# Shaping a minibinder against a transposase family protein

A tyrosine with a proline beside it marked the binding site on this target, a transposase family protein from a Thalassobacillus species. The site lay mostly on β-strands and mixed hydrophobic side chains with charged ones. The binder was a helical protein of 85 residues.

Target sequence: MKKGVLAMFSHSLNYKPIEGMNILSLTETEEDIEVIAEMKEKTAKCPTCHEVTDKRHSRYPRLVRDLPINGKTVSLLLMTRKWFCHTAGCEVKVFTERVEGVAPYQRKTNRLQELLHELAFSMSAKAAERISHTLGTPTSHDTFLYFIRSTSTDTS

Starting binder: MSEELLNKAREVLRVREEVAKNPLSEEIQEKYAKAIKELKEMYEELKKKEGPNPGVEGFIREEEIFGRASERLREILEEEERENQ

A model of the two together, with the target as the first chain:
């Protein structure tokens, strides 16, 4: 197959970043799409005193699974930053920026979790597993059962 | 799963944390890549005797993804440092 045809199909591949992110790198392999991203903002707001800072403390990459594309698993390496709060009187000295669409300590984006939640409650766990593999976000039936058990509504 | 395989997996996770805390360190990246390679070799031997284990395969795949992405990140950060001259 000519490179021109492969380039055409690659050019139609669109990763839509979560609001507020810059894409630093996007790499496609046979099974995966690997994205490196950071927040666009060059400043951060302290969660305690609400003052804005531009003084970076450190950065810590975290790997988060995102919605699949064309049957491929999407892995987002998110460059999460910590910031100094230099506001006099504020009890917080260092804080981690918050990322819309990715909850703290979660290994999946909110939008992926929403998809998996819909699968968990729309079909058997075994069917959800099969479909998750086909979509490119393989998730075991035990994980879907866990979602059902841990999601409390009427619990009946 | 063998205790030896579990211990190697724990080592991989420990070194992954070192990579996350030291994203510019080529030495720690090499240490991480080596730990993953050893785990994969150990698993391939176990797989011959006991058959495939999807949980272990998933773990190795995720660590390989993090390894590739963190190495690419290191390259990006080094380029940024050169450009800040």
């Amino acid at each position: 197959m000519k490179k021109g045809v492969l380039a055409m199909f690659s050019h139609s591949l669109n990763y839509k970043p979560i609001e507020g992110m810059n894409i630093l790198s996007l790499t496609e392999t046979e099974e995966d799409i690997e994205v490196i991203a950071e927040m666009k903002e060059k400043t951060a707001k302290c969660p305690t005193c609400h003052e804005v800072t531009d003084k970076r403390h450190s950065r810590y990459p975290r790997l988060v699974r995102d919605l699949p594309i064309n049957g491929k698993t999407v892995s987002l390496l998110l460059m999460t930053r910590k910031w100094f709060c230099h506001t006099a009187g504020c009890e917080v000295k260092v804080f981690t920026e918050r990322v819309e669409g990715v909850a703290p300590y979660q290994r999946k984006t909110n939008r992926l979790q929403e998809l998996l939640h819909e699968l968990a409650f729309s079909m058997s766990a075994k069917a959800a597993e099969r479909i998750s593999h086909t979509l490119g976000t393989p998730t075991s039936h035990d994980t879907f059962l866990y979602f059902i058990r841990s999601t409390s509504t009427d619990t009946s | 799963m063998s205790e030896e395989l579990l211990n190697k997996a724990r080592e991989v996770l420990r070194v992954r944390e070192e990579v996350a805390k030291n994203p510019l360190s080529e030495e720690i990246q090499e240490k991480y890549a080596k730990a993953i390679k050893e785990l994969k070799e150990m698993y391939e031997e176990l797989k011959k005797k006991e058959g495939p284990n999807p949980g272990v395969e998933g773990f190795i795949r995720e660590e390989e993804i993090f390894g590739r992405a963190s190495e690419r990140l290191r390259e990006i950060l080094e380029e940024e440092e050169r450009e800040n001259q």

All structures and changes in binding were computed, not measured at the bench. Each mutant was made from the best design up to that point, called the parent sequence. At the start, binder helix 3 lay across the strands while helix 1 met the target's Y60 and P61.

## E to Y at position 62, L to A at position 77

E to Y at position 62 and L to A at position 77 were predicted to make a far poorer binder than the parent sequence. In helix 3, E62 had formed a salt bridge with target R107, and binder L77 had rested against target R59. Tyrosine removed the charge and alanine most of the bulk, so either could have been responsible. The mutant could not be placed reliably and was dropped.

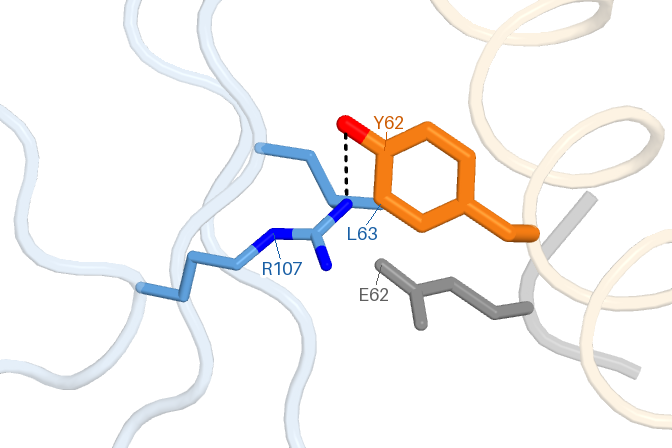
E to Y at position 62, with the old side chain gray, the new one orange, and target L63 and R107 blue. These views use one predicted model apiece and draw its polar contacts as dashes; the description keeps to bonds found in a majority of the models.

## R to E at position 61

The call for R to E at position 61 was that predicted binding fell sharply. This helix 3 arginine had paired with target D32. No dependable complex emerged, but an acid facing the target's acidic E31 and D32 probably turned attraction into repulsion. Arginine stayed.

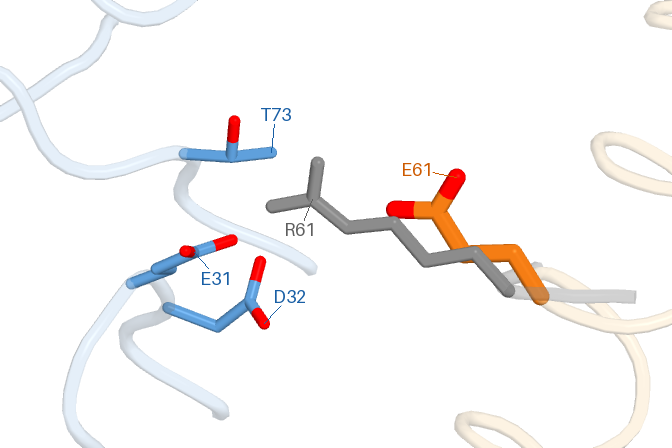
R to E at position 61, beside target E31, D32 and T73.

## R to F at position 16, R to Y at 61, I to Y at 65, I to V at 76

The mutant with these four substitutions, modelled with the target, was seemingly a much weaker binder and was discarded. In helix 1, R16 had only grazed target L63. In helix 3, R61 had paired with target D32, I65 had lain against target D32, E34 and L63, and I76 against target L24. Lost charge or crowding by the tyrosines could have hurt, but the mutant's placement was too uncertain to tell.

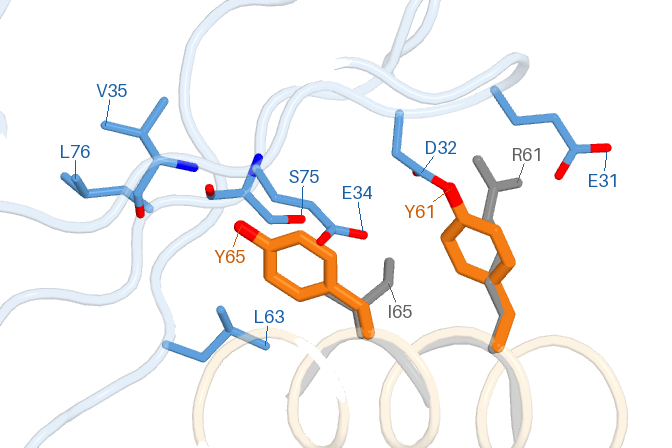
I to Y at position 65 and R to Y at position 61, overlaid on the parent's pose near target E31, D32, E34 and L63.

## L to G at position 77

In simulations, the mutant with L to G at position 77 was predicted to bind far less favorably than the parent sequence and found no convincing position. Glycine removed the side chain that had met target R59, and it also tends to loosen helices. Since the mutant carrying helix-friendly alanine had fared badly too, leucine's bulk may have mattered. Leucine was retained.

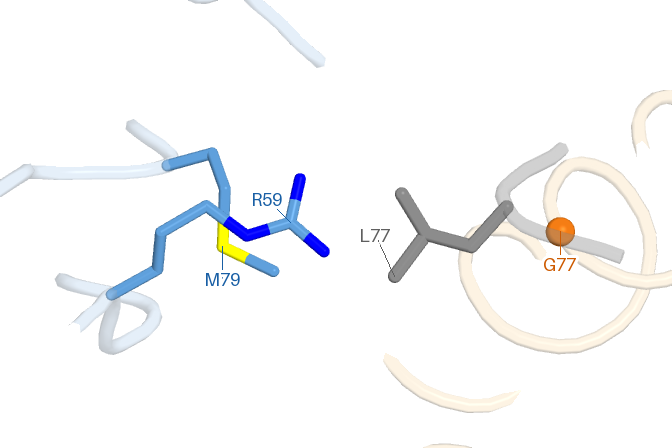
L to G at position 77, with target R59 and M79.

## Q to L at position 29, A to M at position 69

With Q to L at position 29 and A to M at position 69 in place, the binder was predicted to outperform the parent sequence. Position 29, in helix 2, made no lasting target contact either way. In helix 3, A69 had reached only target L77, whereas methionine also reached target E34, V35 and S75. Its long, flexible chain probably filled space over the strands, although the substitutions were not tested separately. Meanwhile, binder E17 and A20 lost their contacts with target Y60. Both substitutions were carried forward.

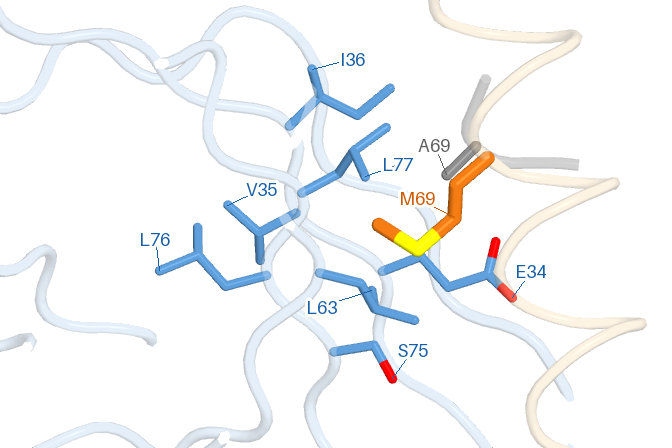
A to M at position 69, among target E34, V35, S75 and L77.

## A to L at position 20, E to I at position 80

A to L at position 20 and E to I at position 80 left predicted binding on par with the parent sequence. In helix 1, leucine leaned on target P61 just as alanine had, finding no new partner. In helix 3, isoleucine gave up a glancing contact with target R59. Neither was kept.

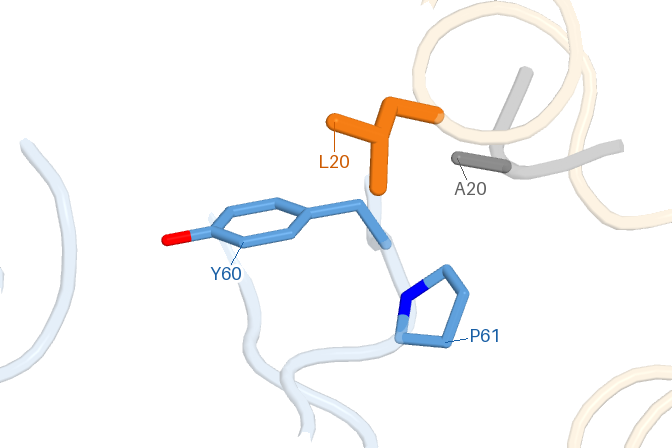
A to L at position 20, next to target Y60 and P61.

## M to Y at position 69

For M to Y at position 69, the call was a steep drop in predicted binding. Methionine had fitted against target E34, V35, S75 and L77, while tyrosine yielded no trustworthy complex. A rigid ring probably could not follow the surface as a flexible chain did. Methionine remained.

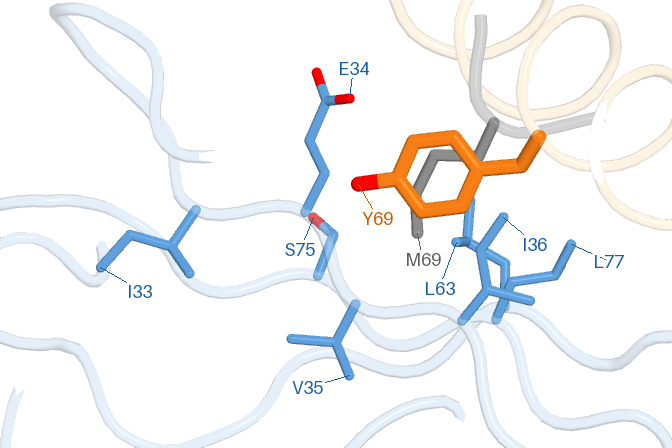
M to Y at position 69, with target E34, V35, S75 and L77.

## E to K at position 80

The mutant with E to K at position 80, modelled in the complex, seemed no different as a binder. Glutamate had brushed target R59, and lysine instead brushed target L24 and E38. Such marginal contacts may explain why a charge reversal was tolerated near the end of helix 3. The parent sequence stood.

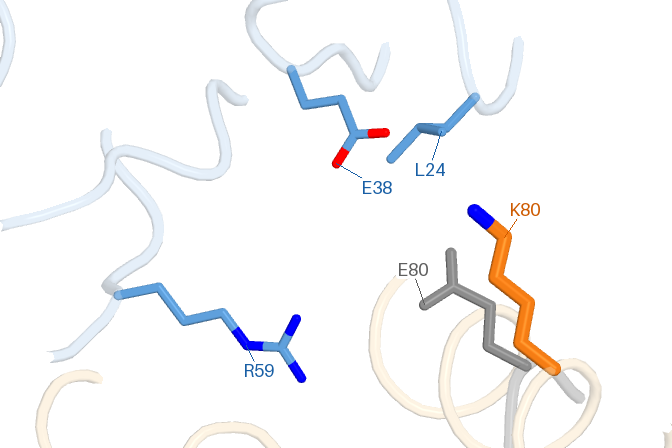
E to K at position 80, near target L24, E38 and R59.

## I to A at position 65, E to D at position 80

In simulations, the mutant with I to A at position 65 and E to D at position 80 was predicted to bind less favorably than the parent sequence. I65 had lightly touched target D32, E34 and S75, but alanine reached only E34, and the shorter D80 fell out of contact. Binder L77 also left target R59. Binder R61 gained a salt bridge and backbone hydrogen bond with target E31, and M69 reached target L63, but these gains apparently did not offset trimming two helix 3 side chains. Neither substitution was adopted.

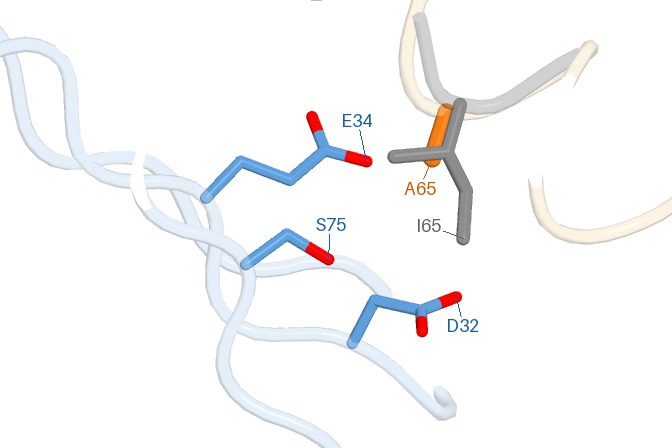
I to A at position 65, with target D32, E34 and S75.

## R to Y at position 61, I to T at position 76

With R to Y at position 61 and I to T at position 76, the binder was expected to underperform the parent sequence. Tyrosine replaced the salt bridge to target D32 with a hydrogen bond. Threonine, smaller and more polar, only skimmed target L24 and S25, where isoleucine had nestled against that leucine. Either change could account for the decline, and both were set aside.

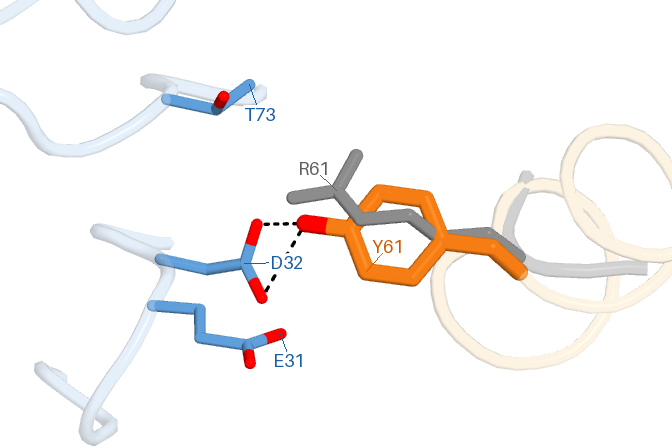
R to Y at position 61, beside target E31, D32 and T73.

## E to L at position 78

E to L at position 78 gave a binder predicted to be better than the parent sequence. Neither side chain at this helix 3 position engaged the target consistently, and neighboring binder L77 lost its contact with target R59, so the contacts did not explain the gain. Leucine may have stabilized the binder's own fold. This mutant became the parent sequence.

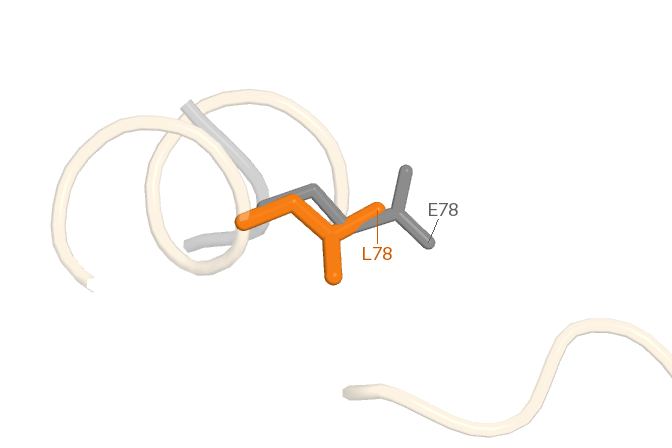
E to L at position 78, with no target residue near enough to draw.

## K to L at position 21, R to F at 61, F to A at 66, L to K at 73

The call for these four substitutions was that predicted binding went far down. In helix 1, K21 had only grazed target Y60. In helix 3, R61 had bridged to target E31 and D32, F66 had covered target L63 and L77, and L73 had sat among target I36, P61, L77 and M79. Putting lysine in that hydrophobic patch was plausibly costly, as was losing the arginine or the F66 ring. The mutant had no reliable placement and was abandoned.

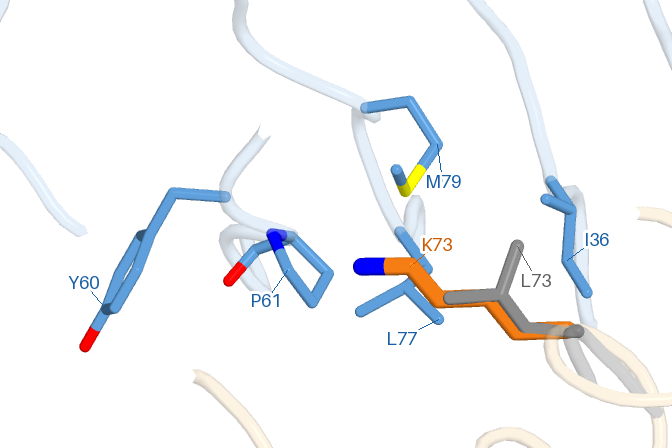
L to K at position 73, overlaid on the parent's pose among target I36, P61, L77 and M79.

## M to F at position 69, R to A at position 72

Modelled with the target, the mutant with M to F at position 69 and R to A at position 72 appeared a far weaker binder. Phenylalanine kept methionine's partners and added target I36, L63 and L76. However, binder F66 lost target L63 and L77, and binder A20 lost target P61, suggesting that the ring displaced other packing. One helical turn along, alanine gave up arginine's hydrogen bond to target S25 and most of its contact with target I36. The parent sequence was unchanged.

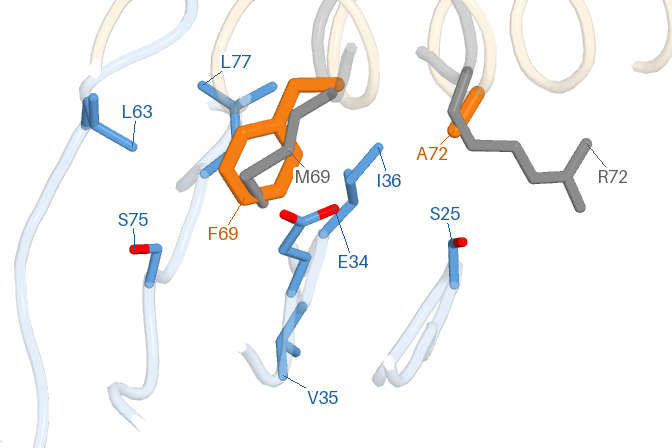
M to F at position 69 and R to A at position 72, with target S25, I36, L63 and L77.

## L to R at position 24, N to D at 53, G to L at 67, I to L at 76

In simulations, this mutant was predicted to bind about as favorably as the parent sequence, which was retained. In helix 3, leucine at 76 preserved isoleucine's contacts with target L24 and I36, as suited a similar hydrophobic chain. Binder R24, in a loop, came near the like-charged target R59 without an evident net penalty. Loop position 53 and helix 3 position 67 stayed off the interface.

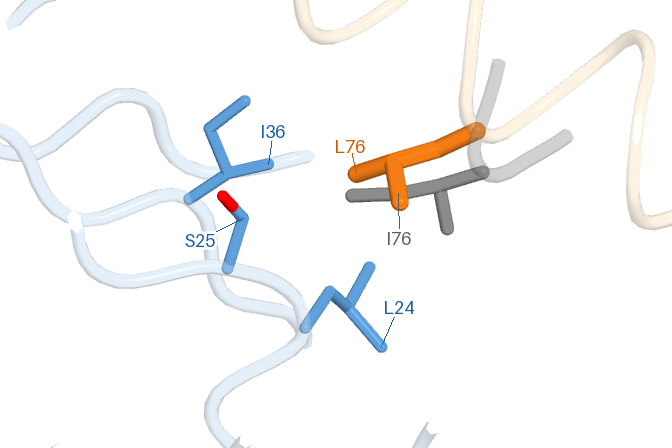
I to L at position 76, with target L24, S25 and I36.

## L to K at position 24, E to K at 26, G to E at 55, E to Q at 63

With these four substitutions in place, the binder was predicted to outperform the parent sequence, and all were carried forward. Position 24 lay in a loop, 26 in helix 2, and 55 and 63 in helix 3. None held a target contact before or after, leaving the gain unexplained. A steadier helix or altered overall charge might have contributed.

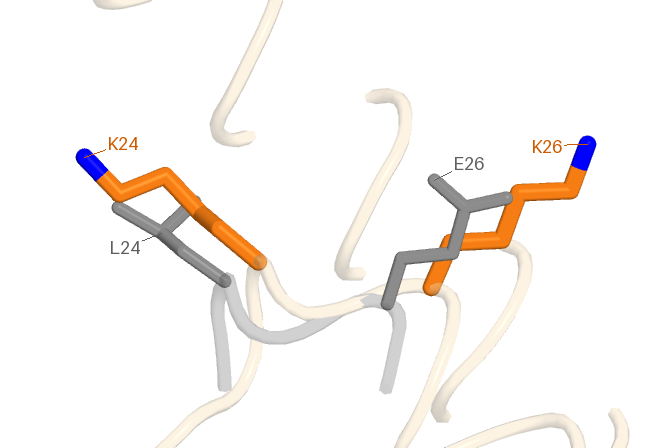
L to K at position 24 and E to K at position 26, with no target residue close enough to show.

## A to D at position 20, M to F at position 69

A to D at position 20 and M to F at position 69 made a far poorer predicted binder than the parent sequence. A20 had rested on target Y60 and P61, whereas charged aspartate held neither, and binder E17 lost its hydrogen bond to target Y60. Phenylalanine again spread onto target I36, L63 and L76, while binder L73 lost target I36 and P61. Once more the ring may have competed with a neighbor. Both substitutions were dropped.

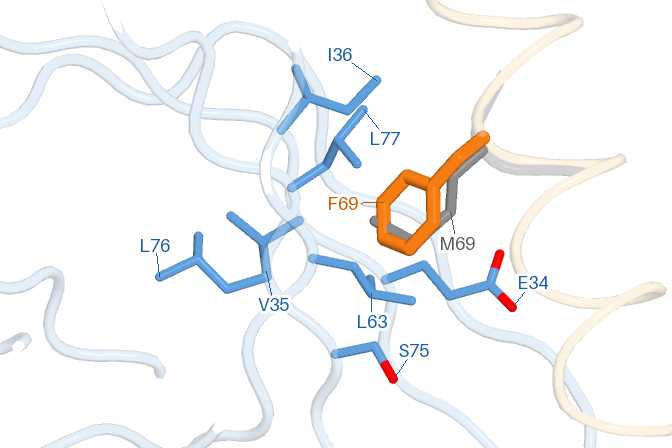
M to F at position 69, among target I36, L63, L76 and L77.

## A to V at position 20, L to I at position 73

For A to V at position 20 with L to I at position 73, the call was lower predicted binding. Valine kept target P61 but lost target Y60, as did the hydrogen bond from binder E17. Isoleucine kept target I36, L77 and M79 but lost P61, while binder M69 picked up target I36. Both new side chains branched close to the backbone, which perhaps fitted this surface less well. Neither was kept.

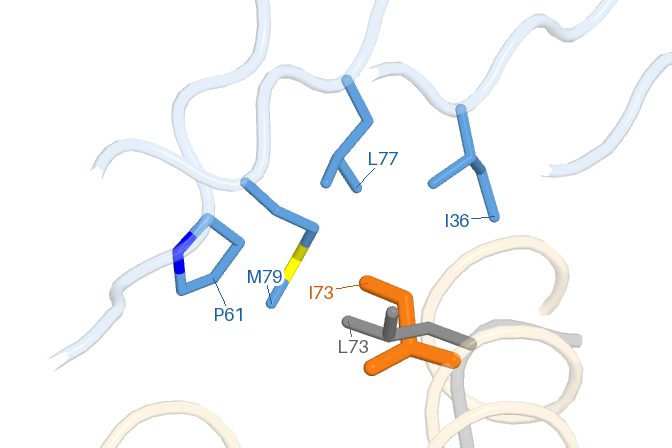
L to I at position 73, with target I36, P61, L77 and M79.

## The resulting design

The best design was predicted to bind far better than the start, with a confidently modelled interface. It carried L to K at position 24, E to K at 26, Q to L at 29, G to E at 55, E to Q at 63, A to M at 69 and E to L at 78. Of these, only M69 steadily touched the target.

Final binder: MSEELLNKAREVLRVREEVAKNPKSKEILEKYAKAIKELKEMYEELKKKEGPNPEVEGFIREQEIFGRMSERLREILLEEERENQ

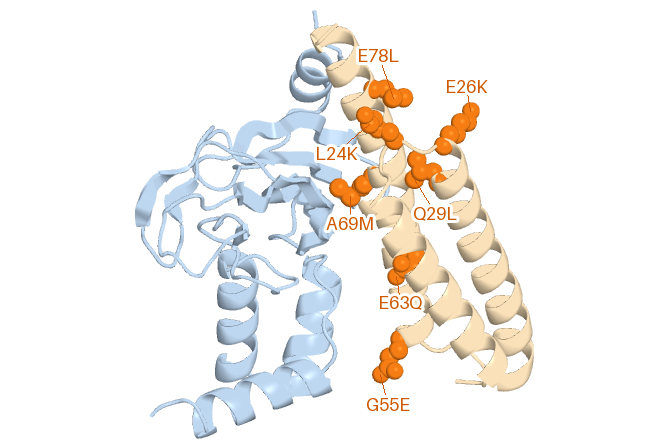
The final complex, with the target pale blue, the binder pale orange and side chains changed from the start as orange spheres.

## What this target wanted from a binder

The predictions favored a hydrophobic stripe along helix 3. It comprised flexible M69 over target E34, V35, S75 and L77, F66 on target L63 and L77, L73 among target I36, P61, L77 and M79, and isoleucine or leucine at 76 against target L24 and I36.

Around that stripe they favored complementary charges, most clearly arginine at 61 facing target E31 and D32. The final model also paired binder E62 with target R107, R68 with target D32 and E34, and the more replaceable E80 with target R59, while binder R72 hydrogen-bonded to target S25. On helix 1, E17 and a nonpolar residue at 20, alanine being enough, covered target Y60 and P61.

The predictions argued against an acid at binder position 61, aromatic rings at 69 and glycine at 77. Less certainly, because these came in combinations, they disfavored charge at 20 or 73, threonine at 76, and alanine at 65, 66, 72 or 77. Extra contacts for one residue were no guarantee of better predicted binding when its neighbors lost theirs.